# Tuning a minibinder against a DUF4440 protein

Our target was a DUF4440 domain-containing protein from Rhodobacterales.

Target sequence: MKQVLASLLMLSLPQLSFAQGHTMTPDQQAALDLISGMTAAFQTGDIDTVMNSYENKAAVAFEPGAPTTTTEEQIALFTAWSASKPSFSYPNGHEVITVGDLSLHIAPWVMQAKTPDGELVEQSGLSVAVLRRQQDGSWRMVIDNPHGGRLLAE

Starting binder sequence: MKELIKKILLRPYKDKSSVPFQMFKLILAHQYTKEEAEEEIKNEKNEDYKEILEIAYDKYLKK

This is the structural model for those sequences.
Amino acid sequence: MKQVLASLLMLSLPQLSFAQGHTMTPDQQAALDLISGMTAAFQTGDIDTVMNSYENKAAVAFEPGAPTTTTEEQIALFTAWSASKPSFSYPNGHEVITVGDLSLHIAPWVMQAKTPDGELVEQSGLSVAVLRRQQDGSWRMVIDNPHGGRLLAE
Amino acid sequence: MKELIKKILLRPYKDKSSVPFQMFKLILAHQYTKEEAEEEIKNEKNEDYKEILEIAYDKYLKK
């Protein structure tokens, strides 16, 4: 009798983040999942999903010191940015701190994007984002600052 | 789109340190052809916007 081989089953192992010093709580993971889902949506140009990751009047610091709080400006800037085909990675992981209905997400990021001629360029920064738990238990961003490290430069 | 981006870049709270404007230089480069950027630089009266656009042009469009 020959065992029919089920060797093509690919086990999807959850990634455990030991770089954070412990396993994330369900709230920490839910906040991280919102950030990861927003990033994935942005990389495919799904601006509707990007905007659903924010509360109304969330502050998004495309430019430090003068964050946008209007939906029209945020849609326009995410749309314009998507023309460069950005791709993000987080080589040093994510830190999430949760207390009550607030979460703080901190993560160094690296972005690769394309110039108009199709050349790859790279940028980096520090994401510092504040999320709030919604009445339905989901999380949305209220402050999104990808320039969290700017005052450390120079 | 260009006018909205310009409005955002000229807000009074902006910091002109070099690092934060890298994203906007790339965004601006996708908003202009080489020829459009050259014409806009020639006619632009706001020196701060002109400077940012010149940097984006030199870095991403001039070639």

Every structure and binding effect I describe was predicted by computation, and none was measured in a laboratory.

## 1. L26Y

The binder's L26Y variant was predicted to bind far worse than the reference, meaning the best design so far, here the starting sequence. Binder L26, in helix 2, had rested against target S84 and T115. With tyrosine there, no reliable bound structure emerged. My inference is that the larger, stiffer ring fitted poorly where leucine had sat.

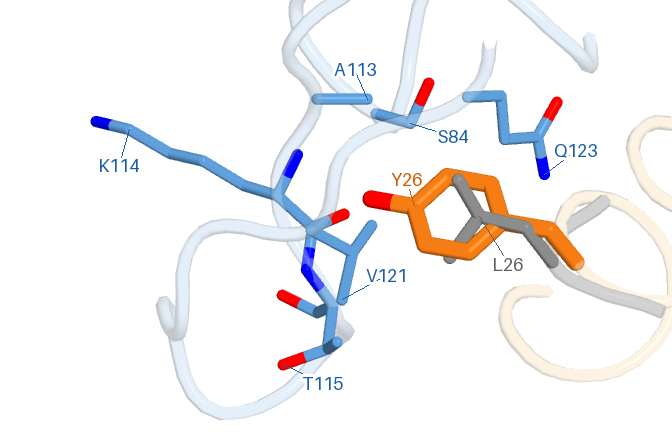
L26Y, laid onto the earlier design's pose, with the old side chain gray, the new one orange, and target residues including S84, T115 and V121 blue. Throughout, dashed lines are the polar contacts of just the one model drawn; a bond that most other predictions lack is treated as absent in the text.

## 2. I8F + Y13I + S18A

Adding I8F + Y13I + S18A made about no difference to predicted binding, so the reference stayed. In helix 1, binder I8 had touched target E73 and L77; phenylalanine kept L77 and reached target F62, E63 and T68. Binder position 13 still met target A66, position 18 still had no steady partner, and binder R11 gained a hydrogen bond to the A66 backbone. The wider footprint brought no net benefit.

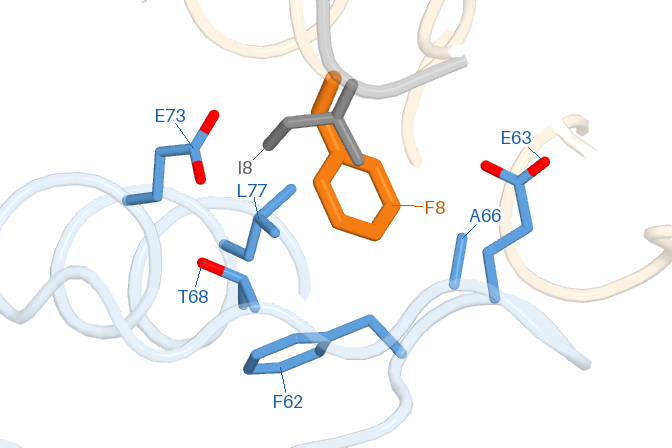
I8F among target F62, E63, A66, T68, E73 and L77.

## 3. Y60F

With Y60F, the binder was expected to bind about as tightly, and the mutation was not kept. Either ring at this helix 4 position lay against target T115, which suggests that the tyrosine hydroxyl contributed little. A new salt bridge from binder K63 to target D117 gave no overall advantage.

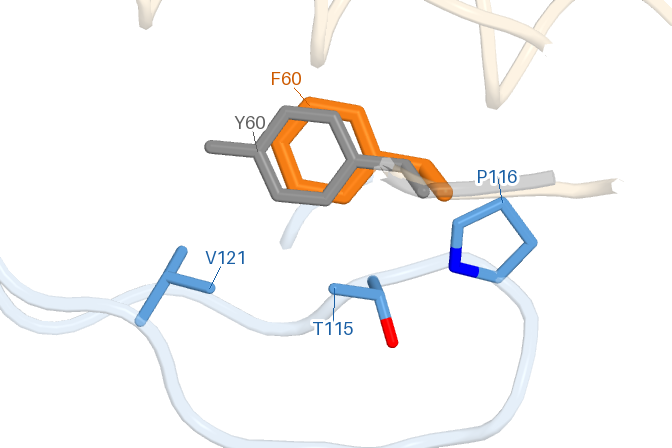
Y60F beside target T115, P116 and V121.

## 4. S18N + M23R + I27K

For S18N + M23R + I27K, predicted affinity went sharply down. In helix 2, binder M23 had covered target W81, and binder I27 had covered target A80 and W81; the loop residue S18 had no steady contact. The variant could not be placed with confidence. Putting positive charges on this hydrophobic patch probably carried a cost in stripping away their water, though I cannot separate the three mutations.

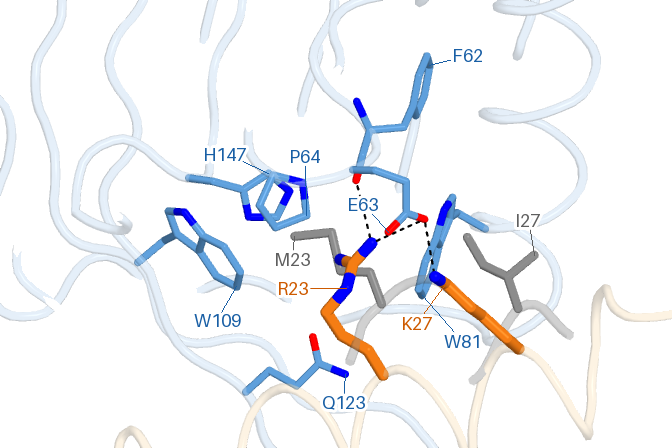
M23R and I27K with target residues including F62, E63, W81 and Q123.

## 5. I5V + L26P

As I read the prediction, I5V + L26P was a large loss for binding. Binder I5 had only grazed target L77 and A80, whereas L26 sat against target S84 and T115. No dependable complex came out. I suspect the proline, which lacks the backbone hydrogen needed to continue a helix and could have distorted helix 2.

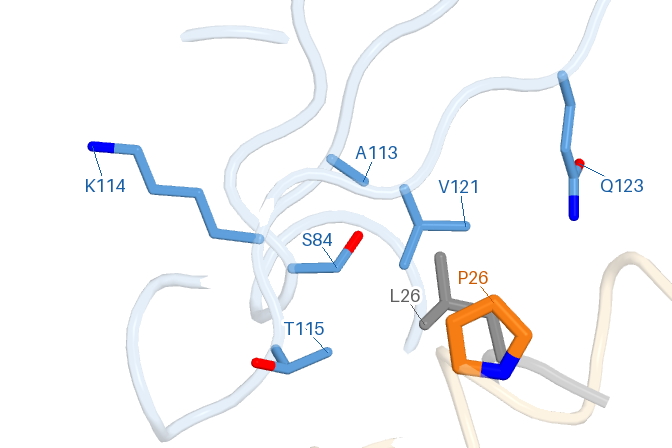
L26P near target S84, A113, K114 and T115.

## 6. I27M

Versus the reference, the I27M variant was predicted to be the stronger binder, and it became the new reference. Methionine met the same target residues as isoleucine, A80 and W81. Elsewhere, binder R11 moved its salt bridge from target E73 to E63, and binder P20 reached target H147, while binder Y13 left target A66 and binder F24 left target L77. Perhaps the flexible, unbranched side chain let the binder settle differently while keeping the patch covered.

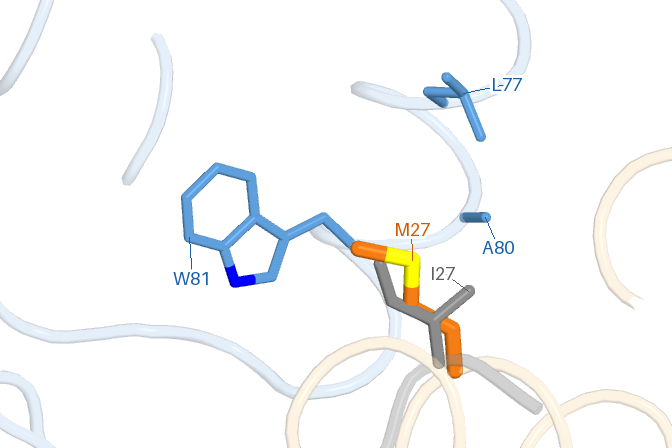
I27M beside target L77, A80 and W81.

## 7. M1L + H30R

Against this target, the M1L + H30R variant was modelled as a far worse binder than the reference. Binder M1 had lain on target A76, T79 and A80. Binder H30, in helix 2, had nestled among target A83, S84, T115 and P116 and hydrogen-bonded to the backbone of target K114. The variant had no trustworthy placement. Arginine may have been too long to reproduce that arrangement, although M1L could have contributed.

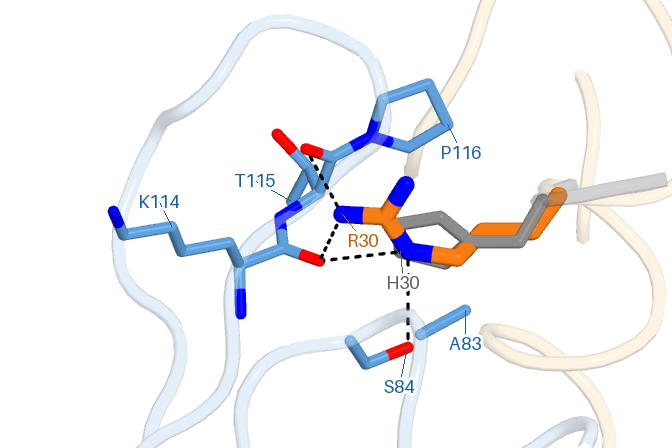
H30R among target A83, S84, K114, T115 and P116.

## 8. M23I + H30A + Q31L

Adding M23I + H30A + Q31L was expected to make binding much weaker. All three mutations lay in helix 2, and no convincing complex remained to inspect. Alanine could not supply the side-chain hydrogen bond to target K114, and branched isoleucine may have fitted target W81 less well than methionine. Binder Q31 had only brushed target A80, making it the least obvious suspect.

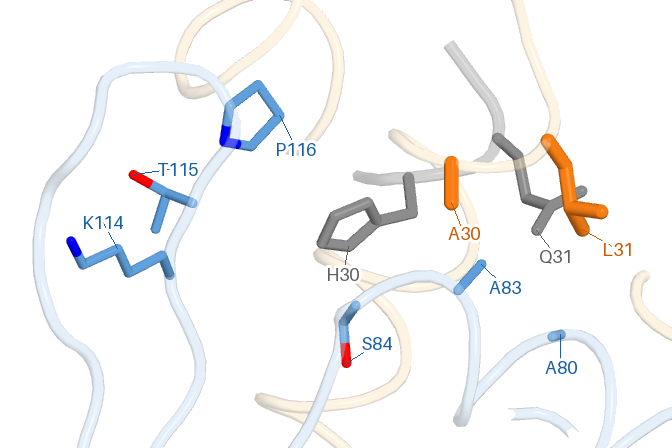
H30A and Q31L near target A80, A83, S84 and K114.

## 9. L4R + V19T + H30M

With L4R + V19T + H30M, the binder was expected to bind far less tightly. Binder L4 had leaned on target E73 and L77, and binder V19 on target Q123. Both hydrophobic residues became more polar, while position 30 lost its hydrogen-bonding ring. Any of these might have mattered, and the modelled complex was too uncertain to tell.

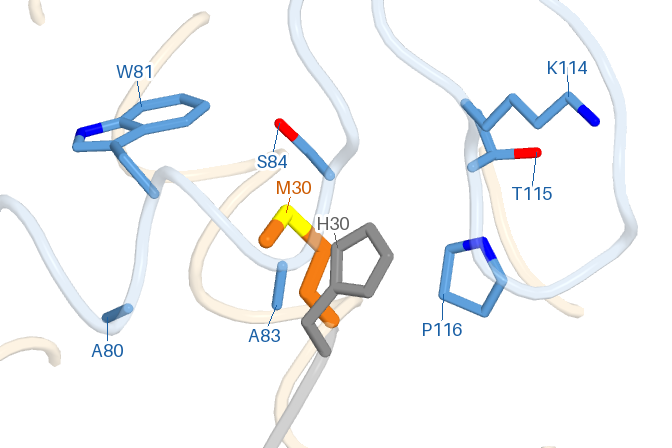
H30M with target residues including A83, S84, K114 and P116.

## 10. M27F + H30M

The affinity prediction for M27F + H30M came back steeply down. Again there was no credible bound arrangement. Phenylalanine kept binder position 27 hydrophobic, but may have been too rigid for target A80 and W81. Methionine at position 30 could not replace histidine's bond to the target K114 backbone, so either mutation might have been responsible.

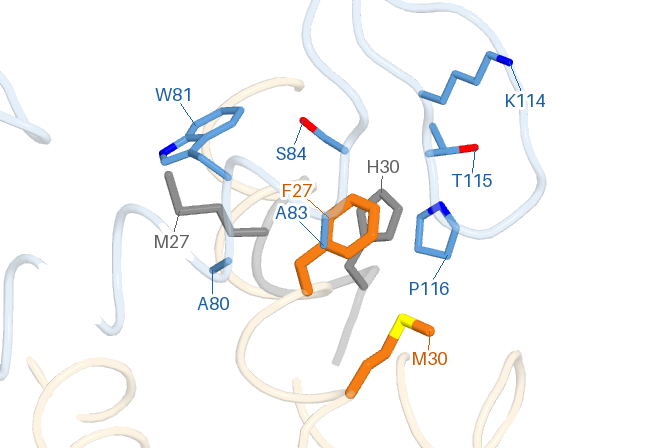
M27F and H30M facing target A80, W81, S84 and K114.

## 11. L26Q + M27F + H30V

The way I see it, L26Q + M27F + H30V was a large predicted loss for binding. These binder positions had together spanned the target's helix around W81 and S84 and its neighbouring strand at T115. The variant found no reliable seat. I infer that changing polarity, bulk and hydrogen bonding at once spoiled that fit. The reference still carried I27M alone.

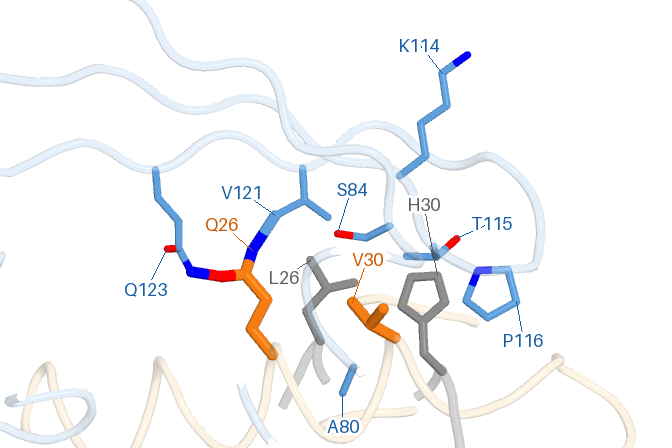
H30V and L26Q near target S84, K114, T115 and V121.

## 12. P12L + Y13H

Compared with the reference, P12L + Y13H gave the stronger predicted binder, and both mutations were carried forward. In helix 1, binder P12 had made no steady contact, whereas leucine reached target E63, as did binder I8. Binder Y13 had touched and hydrogen-bonded to E63, and histidine gave that up. New packing or a less constrained backbone may have outweighed the lost bond, but the credit belongs to the pair.

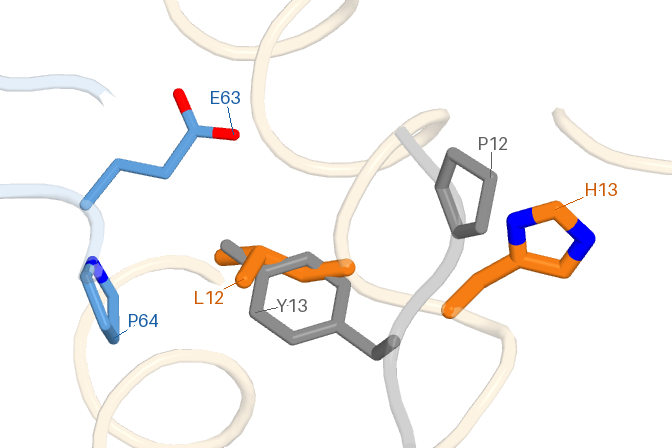
P12L and Y13H near target E63 and P64, with the old binder laid onto the new pose.

## 13. H13Y + V19P

The H13Y + V19P variant was computed to be a worse binder than the reference and was set aside. Neither residue at binder position 13 held a steady contact. Binder V19, early in helix 2, had skimmed target W109, Q123, S124 and H147, and proline had no lasting partner. Nearer the binder's N-terminus, L4 traded target E73 and L77 for A76, M1 left target A80, and I5 and I8 gained target A76 and E73, respectively. This reshuffling offered no clear cause.

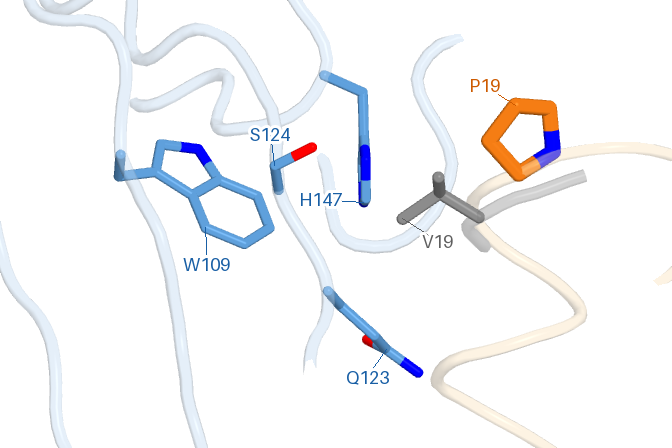
V19P beside target W109, Q123, S124 and H147.

## 14. V19P + Y49F + A56M

Adding V19P + Y49F + A56M made predicted binding tighter, and all three entered the reference. This time binder P19 made a backbone hydrogen bond with target Q123. Binder M23 gained target M111, while binder L12 lost target E63. Positions 49 and 56, in helix 4, had no steady target contact before or after, so they may have acted through the binder's own fold. Proline often suits the start of a helix, but its mixed showing suggests that the accompanying mutations mattered.

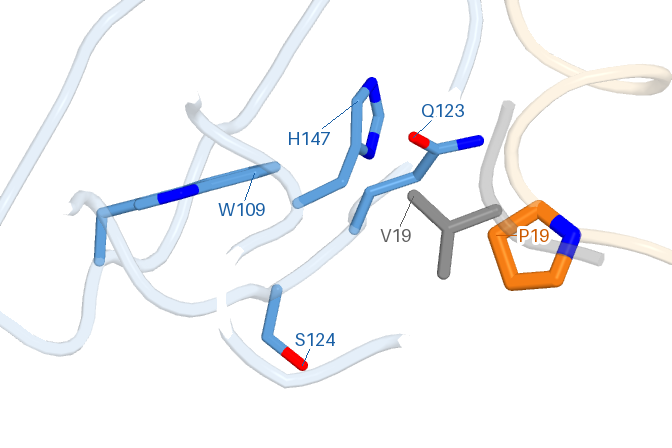
V19P with target Q123, S124, W109 and H147.

## 15. Q31R

With Q31R, the binder was expected to hold on about as tightly, and glutamine stayed. At this helix 2 position, glutamine had made glancing contact with target A80, and arginine merely brushed A80 and A83. Those alanines offered no partner for a charge, which may explain the indifference.

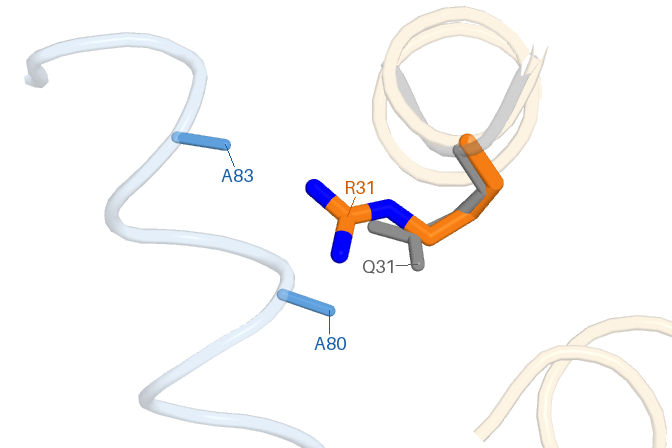
Q31R beside target A80 and A83.

## 16. M1L + I8V + L61R

For M1L + I8V + L61R, predicted affinity went down, leaving the reference unchanged. Binder position 1 lost target T79, and the shorter valine at position 8 lost target L77. Binder R61 kept target P116 and added a salt bridge to target D117. Meanwhile, binder L4 left target E73, binder P19 lost its bond to target Q123, and binder M23 exchanged target M111 for H147. Apparently the new charge pair could not offset these scattered losses.

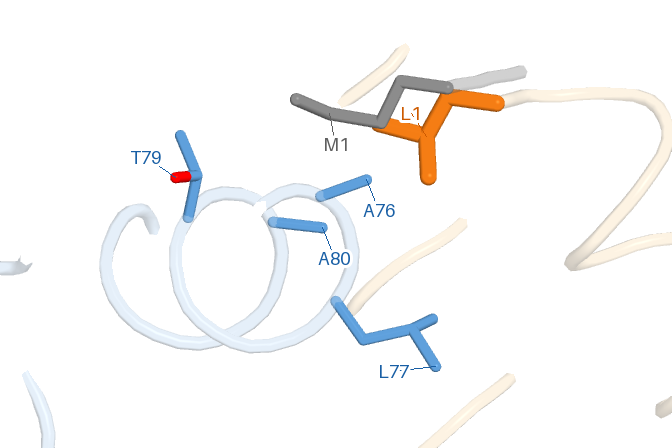
M1L near target A76, L77, T79 and A80.

## 17. M1W + L4P + L26W

To my eye, M1W + L4P + L26W was a heavy loss for predicted binding. Binder W1 scarcely reached target A76, giving up methionine's hold on A76, T79 and A80. Binder P4 kept target E73 and L77, but may have strained helix 1. Binder W26 left target S84 and lay along target A113, T115, V121 and Q123. Binder L61 lost target P116, although new contacts formed at target A80 and E63. As with tyrosine, I suspect a poor fit at position 26, though this step did not isolate it.

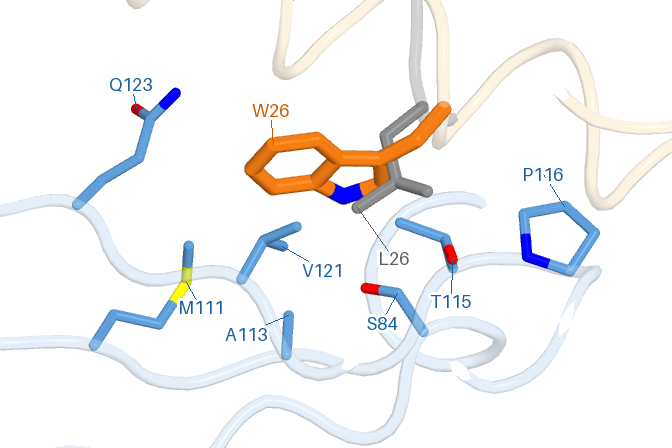
L26W among target S84, A113, T115, V121 and Q123.

## 18. I8Y

Versus the reference, the I8Y variant was predicted to be about an equally good binder, and it was not adopted. Tyrosine kept target E63 and L77 and added packing and a hydrogen bond with target E73. Binder L12 regained target E63, and binder F24 regained target L77. Position 8 seemed to have room for a ring without profiting from one, and the contacts did not explain why.

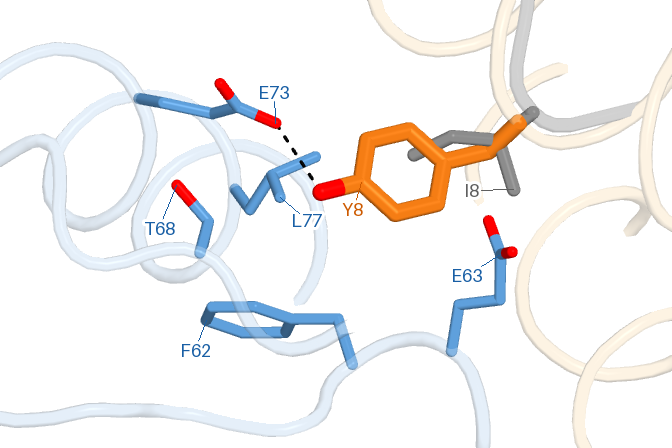
I8Y among target F62, E63, T68, E73 and L77.

## What the target wanted

The best design came from step 14. It carried P12L + Y13H + V19P + I27M + Y49F + A56M and was predicted to bind far better than the start, with a confidently modelled interface.

Final binder sequence: MKELIKKILLRLHKDKSSPPFQMFKLMLAHQYTKEEAEEEIKNEKNEDFKEILEIMYDKYLKK

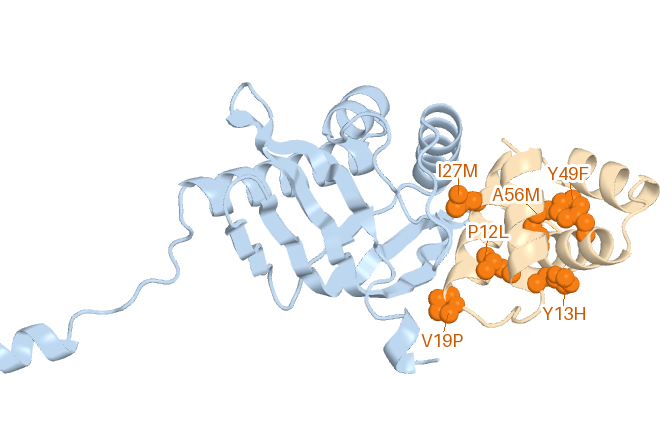
The whole final complex, with the target pale blue, the binder pale orange, and side chains that differ from the start as orange spheres.

So what did the predictions favor? At the centre, they favored a largely hydrophobic face on binder helix 2. Flexible methionines at positions 23 and 27 covered target W81, and I27M was the only improvement traced to a single mutation. Leucine at position 26 suited target S84 and T115. Histidine at position 30 combined packing with a hydrogen bond to the target K114 backbone. Every variant replacing binder L26 or H30 fared far worse, although H30 was never changed alone.

Around that centre, the favored design laid binder M1, L4 and I8 along the target helix from E73 to A80 and paired positively charged R11 with target E63. Binder P19 met target Q123, binder P20 and F24 met target P64 and F62, and binder A29, Y60 and L61 gathered around target P116. There was latitude for a ring at binder position 8, arginine at 31 and phenylalanine at 60.

The predictions argued against charges facing target W81, bulky rings at binder position 26 and, more tentatively, prolines at 4 or 26. Above all, they favored preserving the close fit of helix 2 over collecting extra contacts at the edges.